Side-chain choices in a minibinder for a PadR family regulator

The starting design is a helical minibinder of 78 residues, modelled with its first two helices against a PadR family transcriptional regulator from Bacillota.

Target sequence: MNPQFKKGVLELCVLVLVKQKDQYGYELAQNLTNQIAIAEGSLYPLLRRMTKDQYLRTYTAKSSEGPPRKYYQLSDLGEKYMEELISEWNVFQGSVNNLIKEATEG

Starting binder sequence: SESDQMADDILSEAAGATEADLEKVRRTLTRVIRLILGDERLVRAFERALDSAKSIREKKRVFRKFIRRFRRLARAQQ

A model of the two together, with the target as the first chain:
Amino acid sequence: MNPQFKKGVLELCVLVLVKQKDQYGYELAQNLTNQIAIAEGSLYPLLRRMTKDQYLRTYTAKSSEGPPRKYYQLSDLGEKYMEELISEWNVFQGSVNNLIKEATEG
Amino acid sequence: SESDQMADDILSEAAGATEADLEKVRRTLTRVIRLILGDERLVRAFERALDSAKSIREKKRVFRKFIRRFRRLARAQQ
Repeated sequence: MNPQFKKGVLELCVLVLVKQKDQYGYELAQNLTNQIAIAEGSLYPLLRRMTKDQYLRTYTAKSSEGPPRKYYQLSDLGEKYMEELISEWNVFQGSVNNLIKEATEG
Repeated sequence: SESDQMADDILSEAAGATEADLEKVRRTLTRVIRLILGDERLVRAFERALDSAKSIREKKRVFRKFIRRFRRLARAQQ
């Protein structure tokens, strides 16, 4: 998969997941692995970059037995970015679906 | 670092895990060791140590040991 395309898709997936609820890195990895084959080696650097770019905010929550958990939260800027990515995805998906339809029906 | 955050997250999940949840944590740590370190010998050592552990307390001790080793080796790659 093209690295820039994969990055954009992963960003969208992260934004959609944190919109549903704040999550820490382990939860995001599990939820993404259930839907898309992704390695933690790609996810954690992405989370750092998205936080630096202010699409995500972070806070630390105490856990009962282990080290504190760093949660990722959707920012207002992140929500706007997500809406842009959803729009771009819908256009891309529509174009690909038209090409597939032409190849299989036409 | 991303490796330190990854190690902290896995440790946090292992510390609070029930027996049923430990299989997911095992798969995660195995994947992380394999992908970040490329170290199949370490994966086998981890899995052998985990298979030898007889209680949830012993298994959590194995997790802590191997997460610590992962953190140290990942830092050494920097």

Every complex described here is a predicted structure, and effects on binding are judged from how its interface scores, not from measurement.

On binder helix 1, Glu2, Gln5, Met6 and Asp9 gather around the target's Tyr44, and Asp9 also hydrogen bonds to the target backbone at Gly25 and Tyr26. Further along, the binder's Leu11, Ser12 and Ala15 meet the target loop containing Glu65 and Pro67, while Glu13 reaches the target's Tyr24, Tyr26 and Arg69. From binder helix 2, Thr28 lies against the target's Tyr26, and Arg31 and Val32 against its Glu40. Each variant is made from, and compared with, the best design so far, called the parent sequence.

The variant M6E/S12D/L35F scores far below the starting design. It has no reliably predicted pose, so we can reason only from the old contacts. The binder's Met6 lies against the target's Glu40 and Tyr44, where a glutamate could meet charge repulsion, and Ser12 makes hydrogen bonds to the target's Ser63, Arg69 and Pro67 backbone that aspartate may not reproduce. The binder's Leu35 only grazes the target. The three effects cannot be separated.

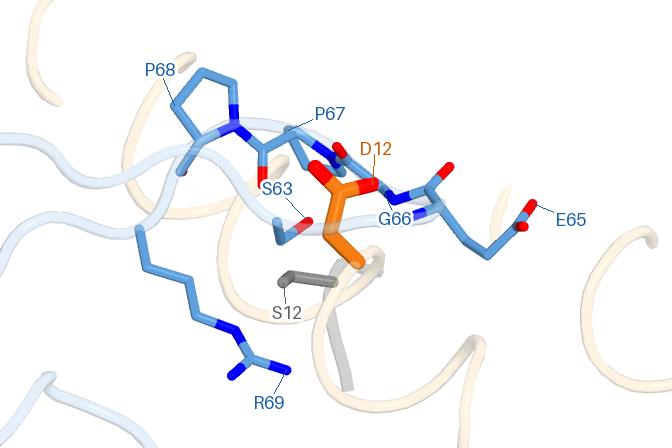
S12D near the target's Ser63, Pro67 and Arg69, with the old side chain in gray, the new one in orange and target residues in blue. Only one of the repeated predictions is pictured each time, with dashes for its possible hydrogen bonds; the text goes by what most predictions agree on, which may be fewer bonds.

With E13A, predicted affinity increases greatly. The glutamate on binder helix 1 has a hydrogen bond to the target's Tyr24 and a salt bridge to Arg69; alanine gives up both and keeps only the packing against Tyr26. Polar contacts are not automatically a net gain, and a plausible reading is that fitting a long, charged side chain here costs more than they repay. E13A enters the parent sequence.

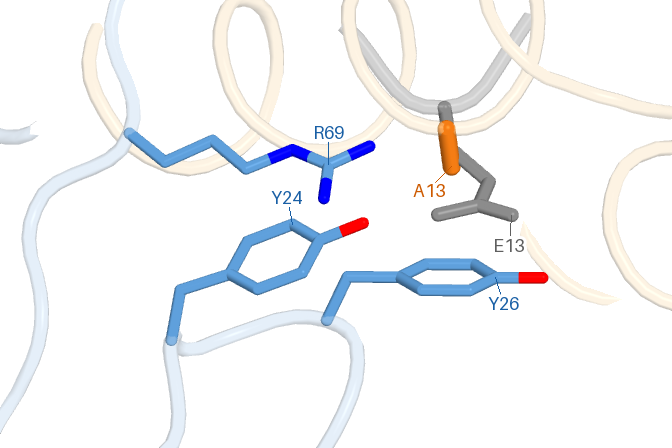
E13A beside the target's Tyr24, Tyr26 and Arg69.

D8R/T28F/T30A scores about level with the parent sequence. On binder helix 2, Phe28 loses the threonine's hydrogen bond to the target's Gln30, but extends the packing from Tyr26 to Ala29 and Glu40. The binder's Arg8 merely brushes the target loop, and position 30 has no lasting contact before or after. Gains and losses may cancel, or all may be small. The swaps are not kept.

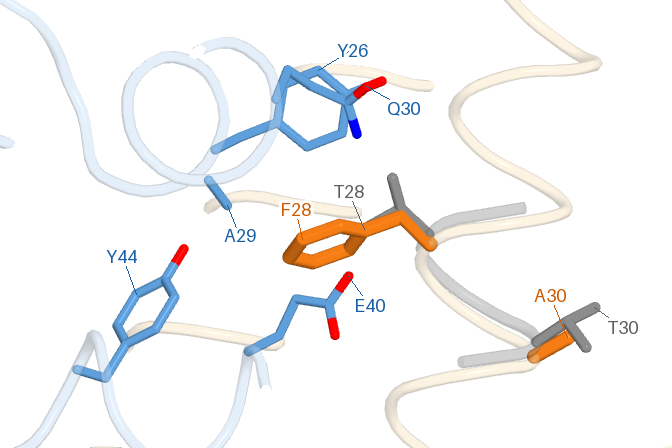
T28F/T30A with the target's Tyr26, Ala29, Gln30 and Glu40.

For D9V/S12V, predicted affinity decreases sharply, and the binder's placement becomes uncertain. In the parent sequence, Asp9 hydrogen bonds to the target's Tyr44 and to the backbone of Gly25 and Tyr26. These two residues begin a helix, where exposed backbone NH groups are natural partners for a carboxylate. Valine's side chain can replace neither those bonds nor the one from the binder's Ser12 to the target's Arg69, so either swap could be responsible.

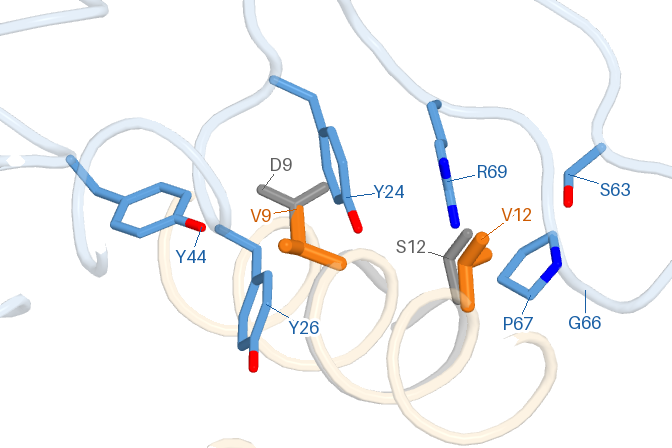
D9V/S12V among the target's Tyr24, Tyr26, Tyr44, Pro67 and Arg69.

The single swap A13L scores far below the parent sequence. The binder's Ala13 rests against the target's Tyr26, and although leucine often packs well on aromatic rings, here it yields no dependable pose. Since alanine outperforms both a charged and a nonpolar larger residue, limited room is the likeliest explanation.

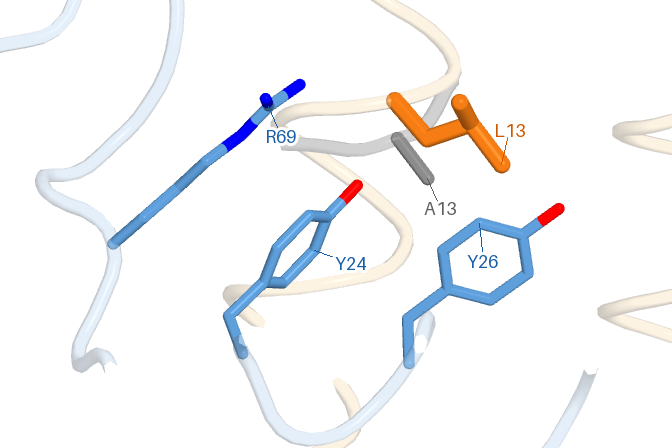
A13L next to the target's Tyr24, Tyr26 and Arg69.

E2S/M6W/S12H brings a large decrease in predicted affinity, with no trustworthy model of the complex. Serine cannot keep the salt bridge from the binder's Glu2 to the target's Arg48. The other swaps put bulky rings where Met6 meets the target's Tyr44 and where Ser12 fits against its Pro67. Lost charge pairing and crowding along helix 1 are both possible causes.

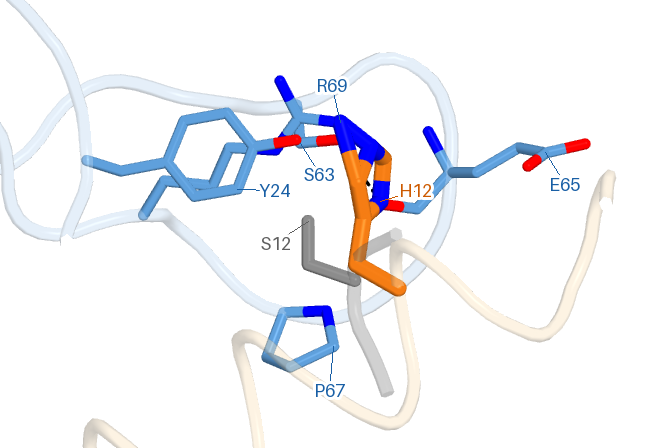
S12H with the target's Ser63, Glu65, Pro67 and Arg69.

Next, M6E/D9P/R31M scores far below the parent sequence and leaves the binding mode unresolved. Proline removes the hydrogen bonding side chain of the binder's Asp9 and tends to distort a helix. Meanwhile, the target's Glu40 loses its salt bridge partner, the binder's Arg31, and would gain an acidic neighbour at binder position 6. Any of these could contribute.

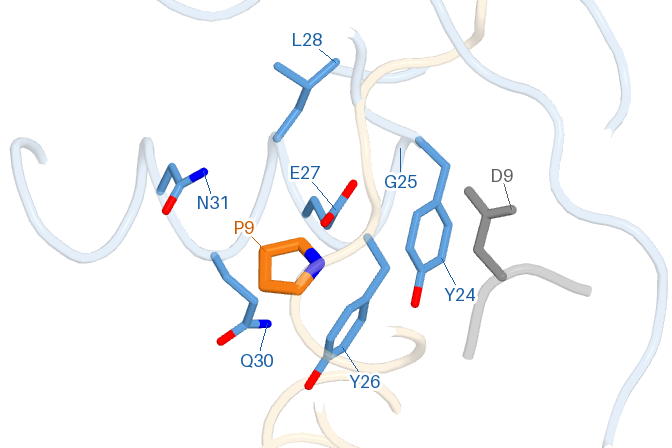
D9P near the target's Tyr24, Gly25, Tyr26 and Glu27.

Predicted affinity is essentially unchanged by E2L. At the start of binder helix 1, leucine keeps the packing against the target's Tyr44 and Pro45, and lies against Arg48 in place of the salt bridge. Elsewhere, the binder's Ser12 gains a backbone hydrogen bond to the target's Arg69, while Arg31 stops packing against the target's Glu40. The charge at position 2 thus seems replaceable by nonpolar contact. The parent sequence retains Glu2.

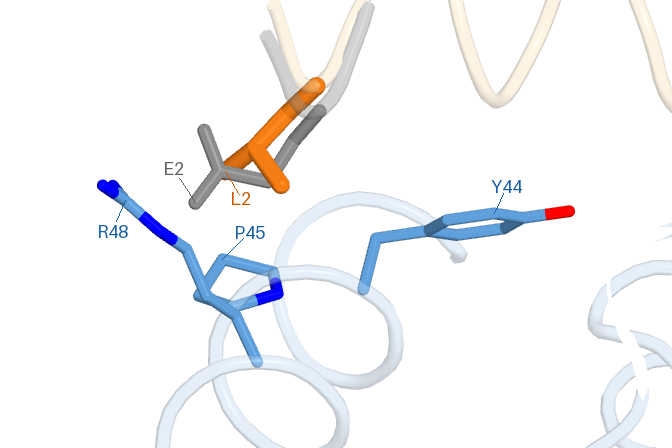
E2L beside the target's Tyr44, Pro45 and Arg48.

The pair A15E/G16S scores far below the parent sequence. Near the end of binder helix 1, Ala15 rests on the target's Glu65 and Gly16 just reaches it; neither replacement holds a steady contact with the target. Repulsion between the new glutamate and Glu65 is a reasonable inference, although this variant does not isolate it.

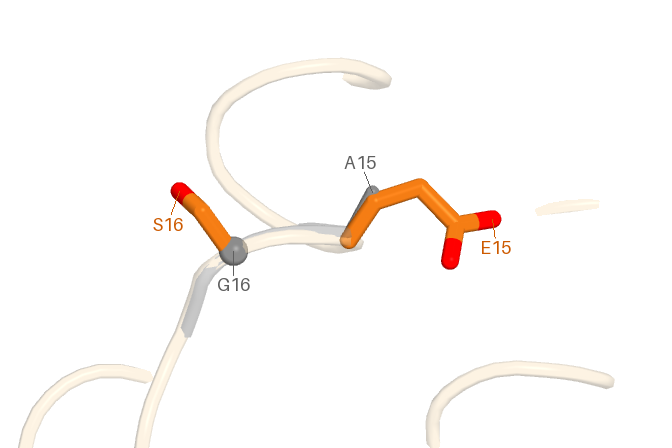
The binder swaps A15E/G16S in close-up.

With A13M/K24A, predicted affinity decreases steeply, and no pose can be assigned with confidence. Methionine places a long side chain where the binder's Ala13 meets the target's Tyr26, which fits the idea of limited room. The binder's Lys24, on helix 2, only skims the target's Tyr26 and Gln30, but its loss may matter too.

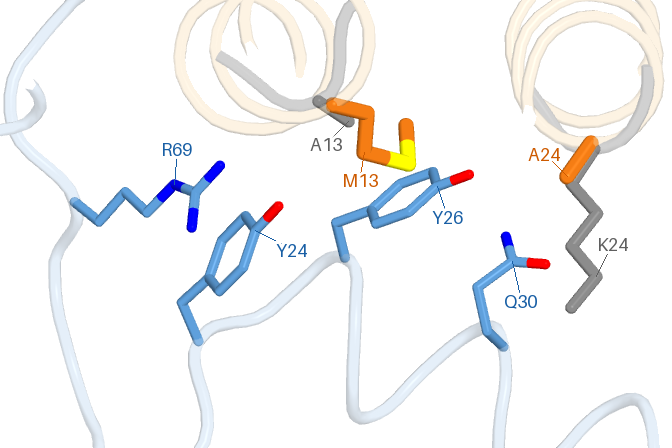
A13M/K24A with the target's Tyr24, Tyr26, Gln30 and Arg69.

E2K/D9G/K24E scores far below the parent sequence. The predicted arrangement is too uncertain for new contacts to be read. Lysine at binder position 2 would face the target's Arg48 with a like charge, while glycine at position 9 removes the aspartate's hydrogen bonds and favors a helix less. Both are plausible liabilities, alongside a charge reversal at the edge of the interface at position 24.

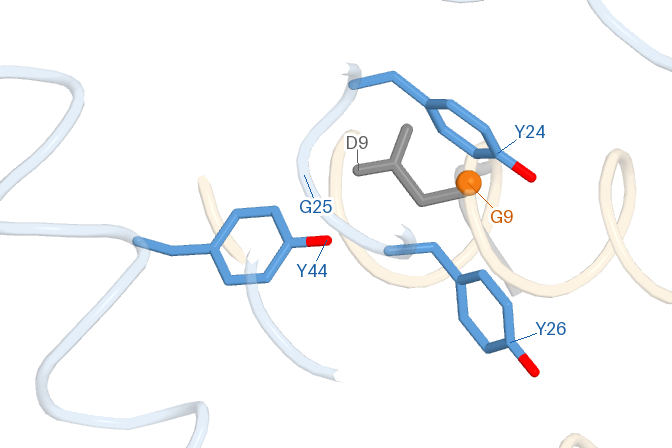
D9G near the target's Tyr24, Gly25, Tyr26 and Tyr44.

In A13F/A15K/L35W, predicted affinity decreases by a wide margin. The binder's Phe13 still meets the target's Tyr26, and Lys15 lies along the target's Glu65 and Gly66, hydrogen bonding to the Glu65 backbone. However, binder position 35 loses its contact with the target's Ala39, and Ser12 no longer packs against the target's Pro67. The larger side chains may shift the binder enough to outweigh the added contacts.

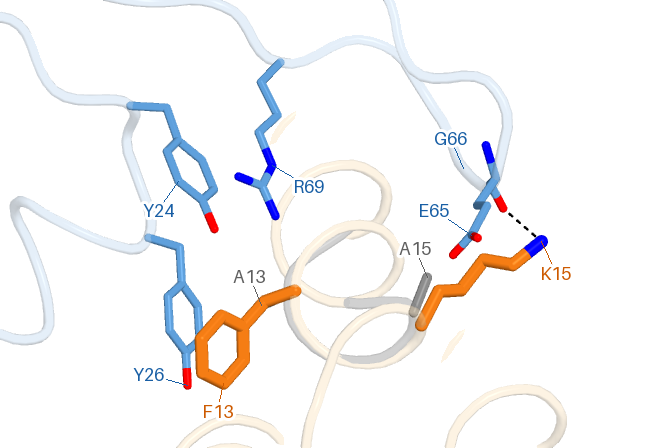
A13F/A15K with the target's Tyr26, Glu65, Gly66 and Arg69.

The variant G16Q/K24M/K60E scores far below the parent sequence and lacks a reliable pose. The original residues, on binder helices 1, 2 and 4, make only glancing contact: Gly16 and Lys60 with the target's Glu65, and Lys24 with its Tyr26 and Gln30. An acid near Glu65 may be unfavorable, but such light contacts do not explain so large an effect.

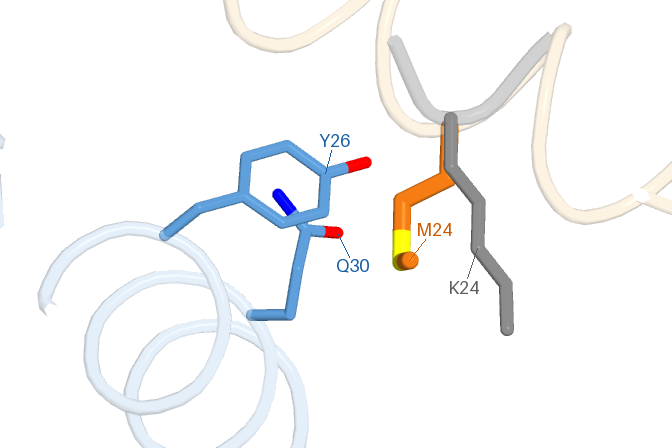
K24M beside the target's Tyr26 and Gln30.

T28F/L35E scores above the parent sequence. Both swaps lie on binder helix 2. Phe28 again spreads across the target's Tyr26, Ala29 and Glu40. Glu35 keeps the contact with the target's Ala39 and adds hydrogen bonds to the backbone of Glu40 and Gly41, at the start of another target helix. These bonds may outweigh the nearby negative charge of Glu40. Since T28F also appears in a variant with no net change, it is tempting to credit Glu35, but neither swap is tested alone. Both are carried forward.

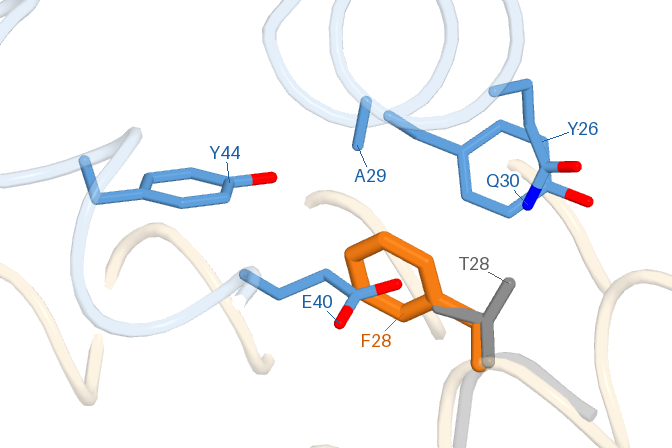
T28F among the target's Tyr26, Ala29, Gln30, Glu40 and Tyr44.

For M6L/D9E/L11F, predicted affinity decreases greatly. Yet on binder helix 1, Leu6 still meets the target's Tyr44, Glu9 keeps the aspartate's hydrogen bond partners, and Phe11 covers the target's Gly66 as well as Pro67. The binder's Gln5 even gains a hydrogen bond to the target's Tyr72, although Val32 loses touch with the target's Glu40. These contacts do not account for the result; strain from the longer acid at position 9 is only one possibility.

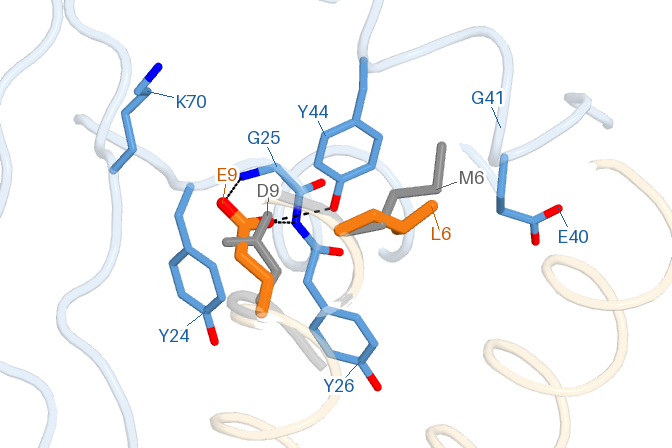
M6L/D9E with the target's Tyr24, Gly25, Tyr26, Glu40 and Tyr44.

With E2D/I10L/G16S, predicted affinity increases. On binder helix 1, Asp2 preserves the salt bridge to the target's Arg48 and also packs against it. Leu10 reaches the target's Tyr26, and Ser16 hydrogen bonds to its Arg69, both from positions with no steady contact in the parent sequence. The binder's Phe28 also now touches the target's Tyr44. The gain belongs to the swaps as a group, and all three are kept. Serine is evidently tolerated at position 16 here, which casts more suspicion on A15E in the earlier pair.

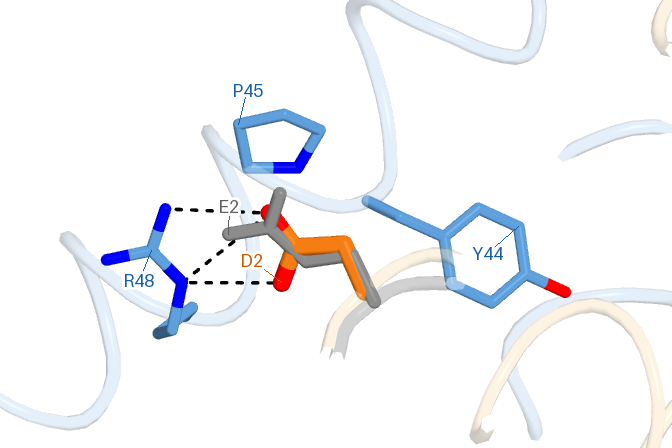
E2D beside the target's Tyr44, Pro45 and Arg48.

The best design overall is therefore E2D/I10L/E13A/G16S/T28F/L35E. It scores far above the starting design, and its interface is predicted with confidence.

Final binder sequence: SDSDQMADDLLSAAASATEADLEKVRRFLTRVIREILGDERLVRAFERALDSAKSIREKKRVFRKFIRRFRRLARAQQ

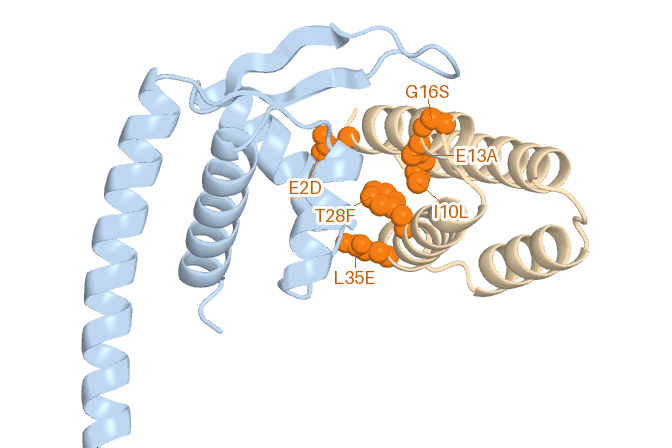
The whole final complex, with the target in pale blue, the binder in pale orange and side chains that differ from the start as orange spheres.

For this target, the predictions favor a binder that packs around the target's Tyr26 and Tyr44. The binder's Leu10, Ala13 and Val25 meet the first ring, Asp2, Gln5 and Met6 meet the second, and Phe28 spans both. The clearest preference is for a small side chain at binder position 13. Acidic side chains at binder positions 9 and 35 bond to the backbone where target helices begin, and every variant replacing Asp9 scores far lower, although always in company with other swaps.

Around this core, the predictions favor small polar residues at binder positions 12 and 16 for the target's Arg69, Leu11 and Ala15 against the target loop, and Arg31 opposite the target's Glu40. Binder position 2 accepts either an acid or leucine. The main thing to avoid is bulk at position 13. On the weaker evidence of combined swaps, also avoid replacing Asp9 or Ser12, putting large aromatic rings at position 35, or placing acids at positions 6 and 15, where they face the target's own glutamates.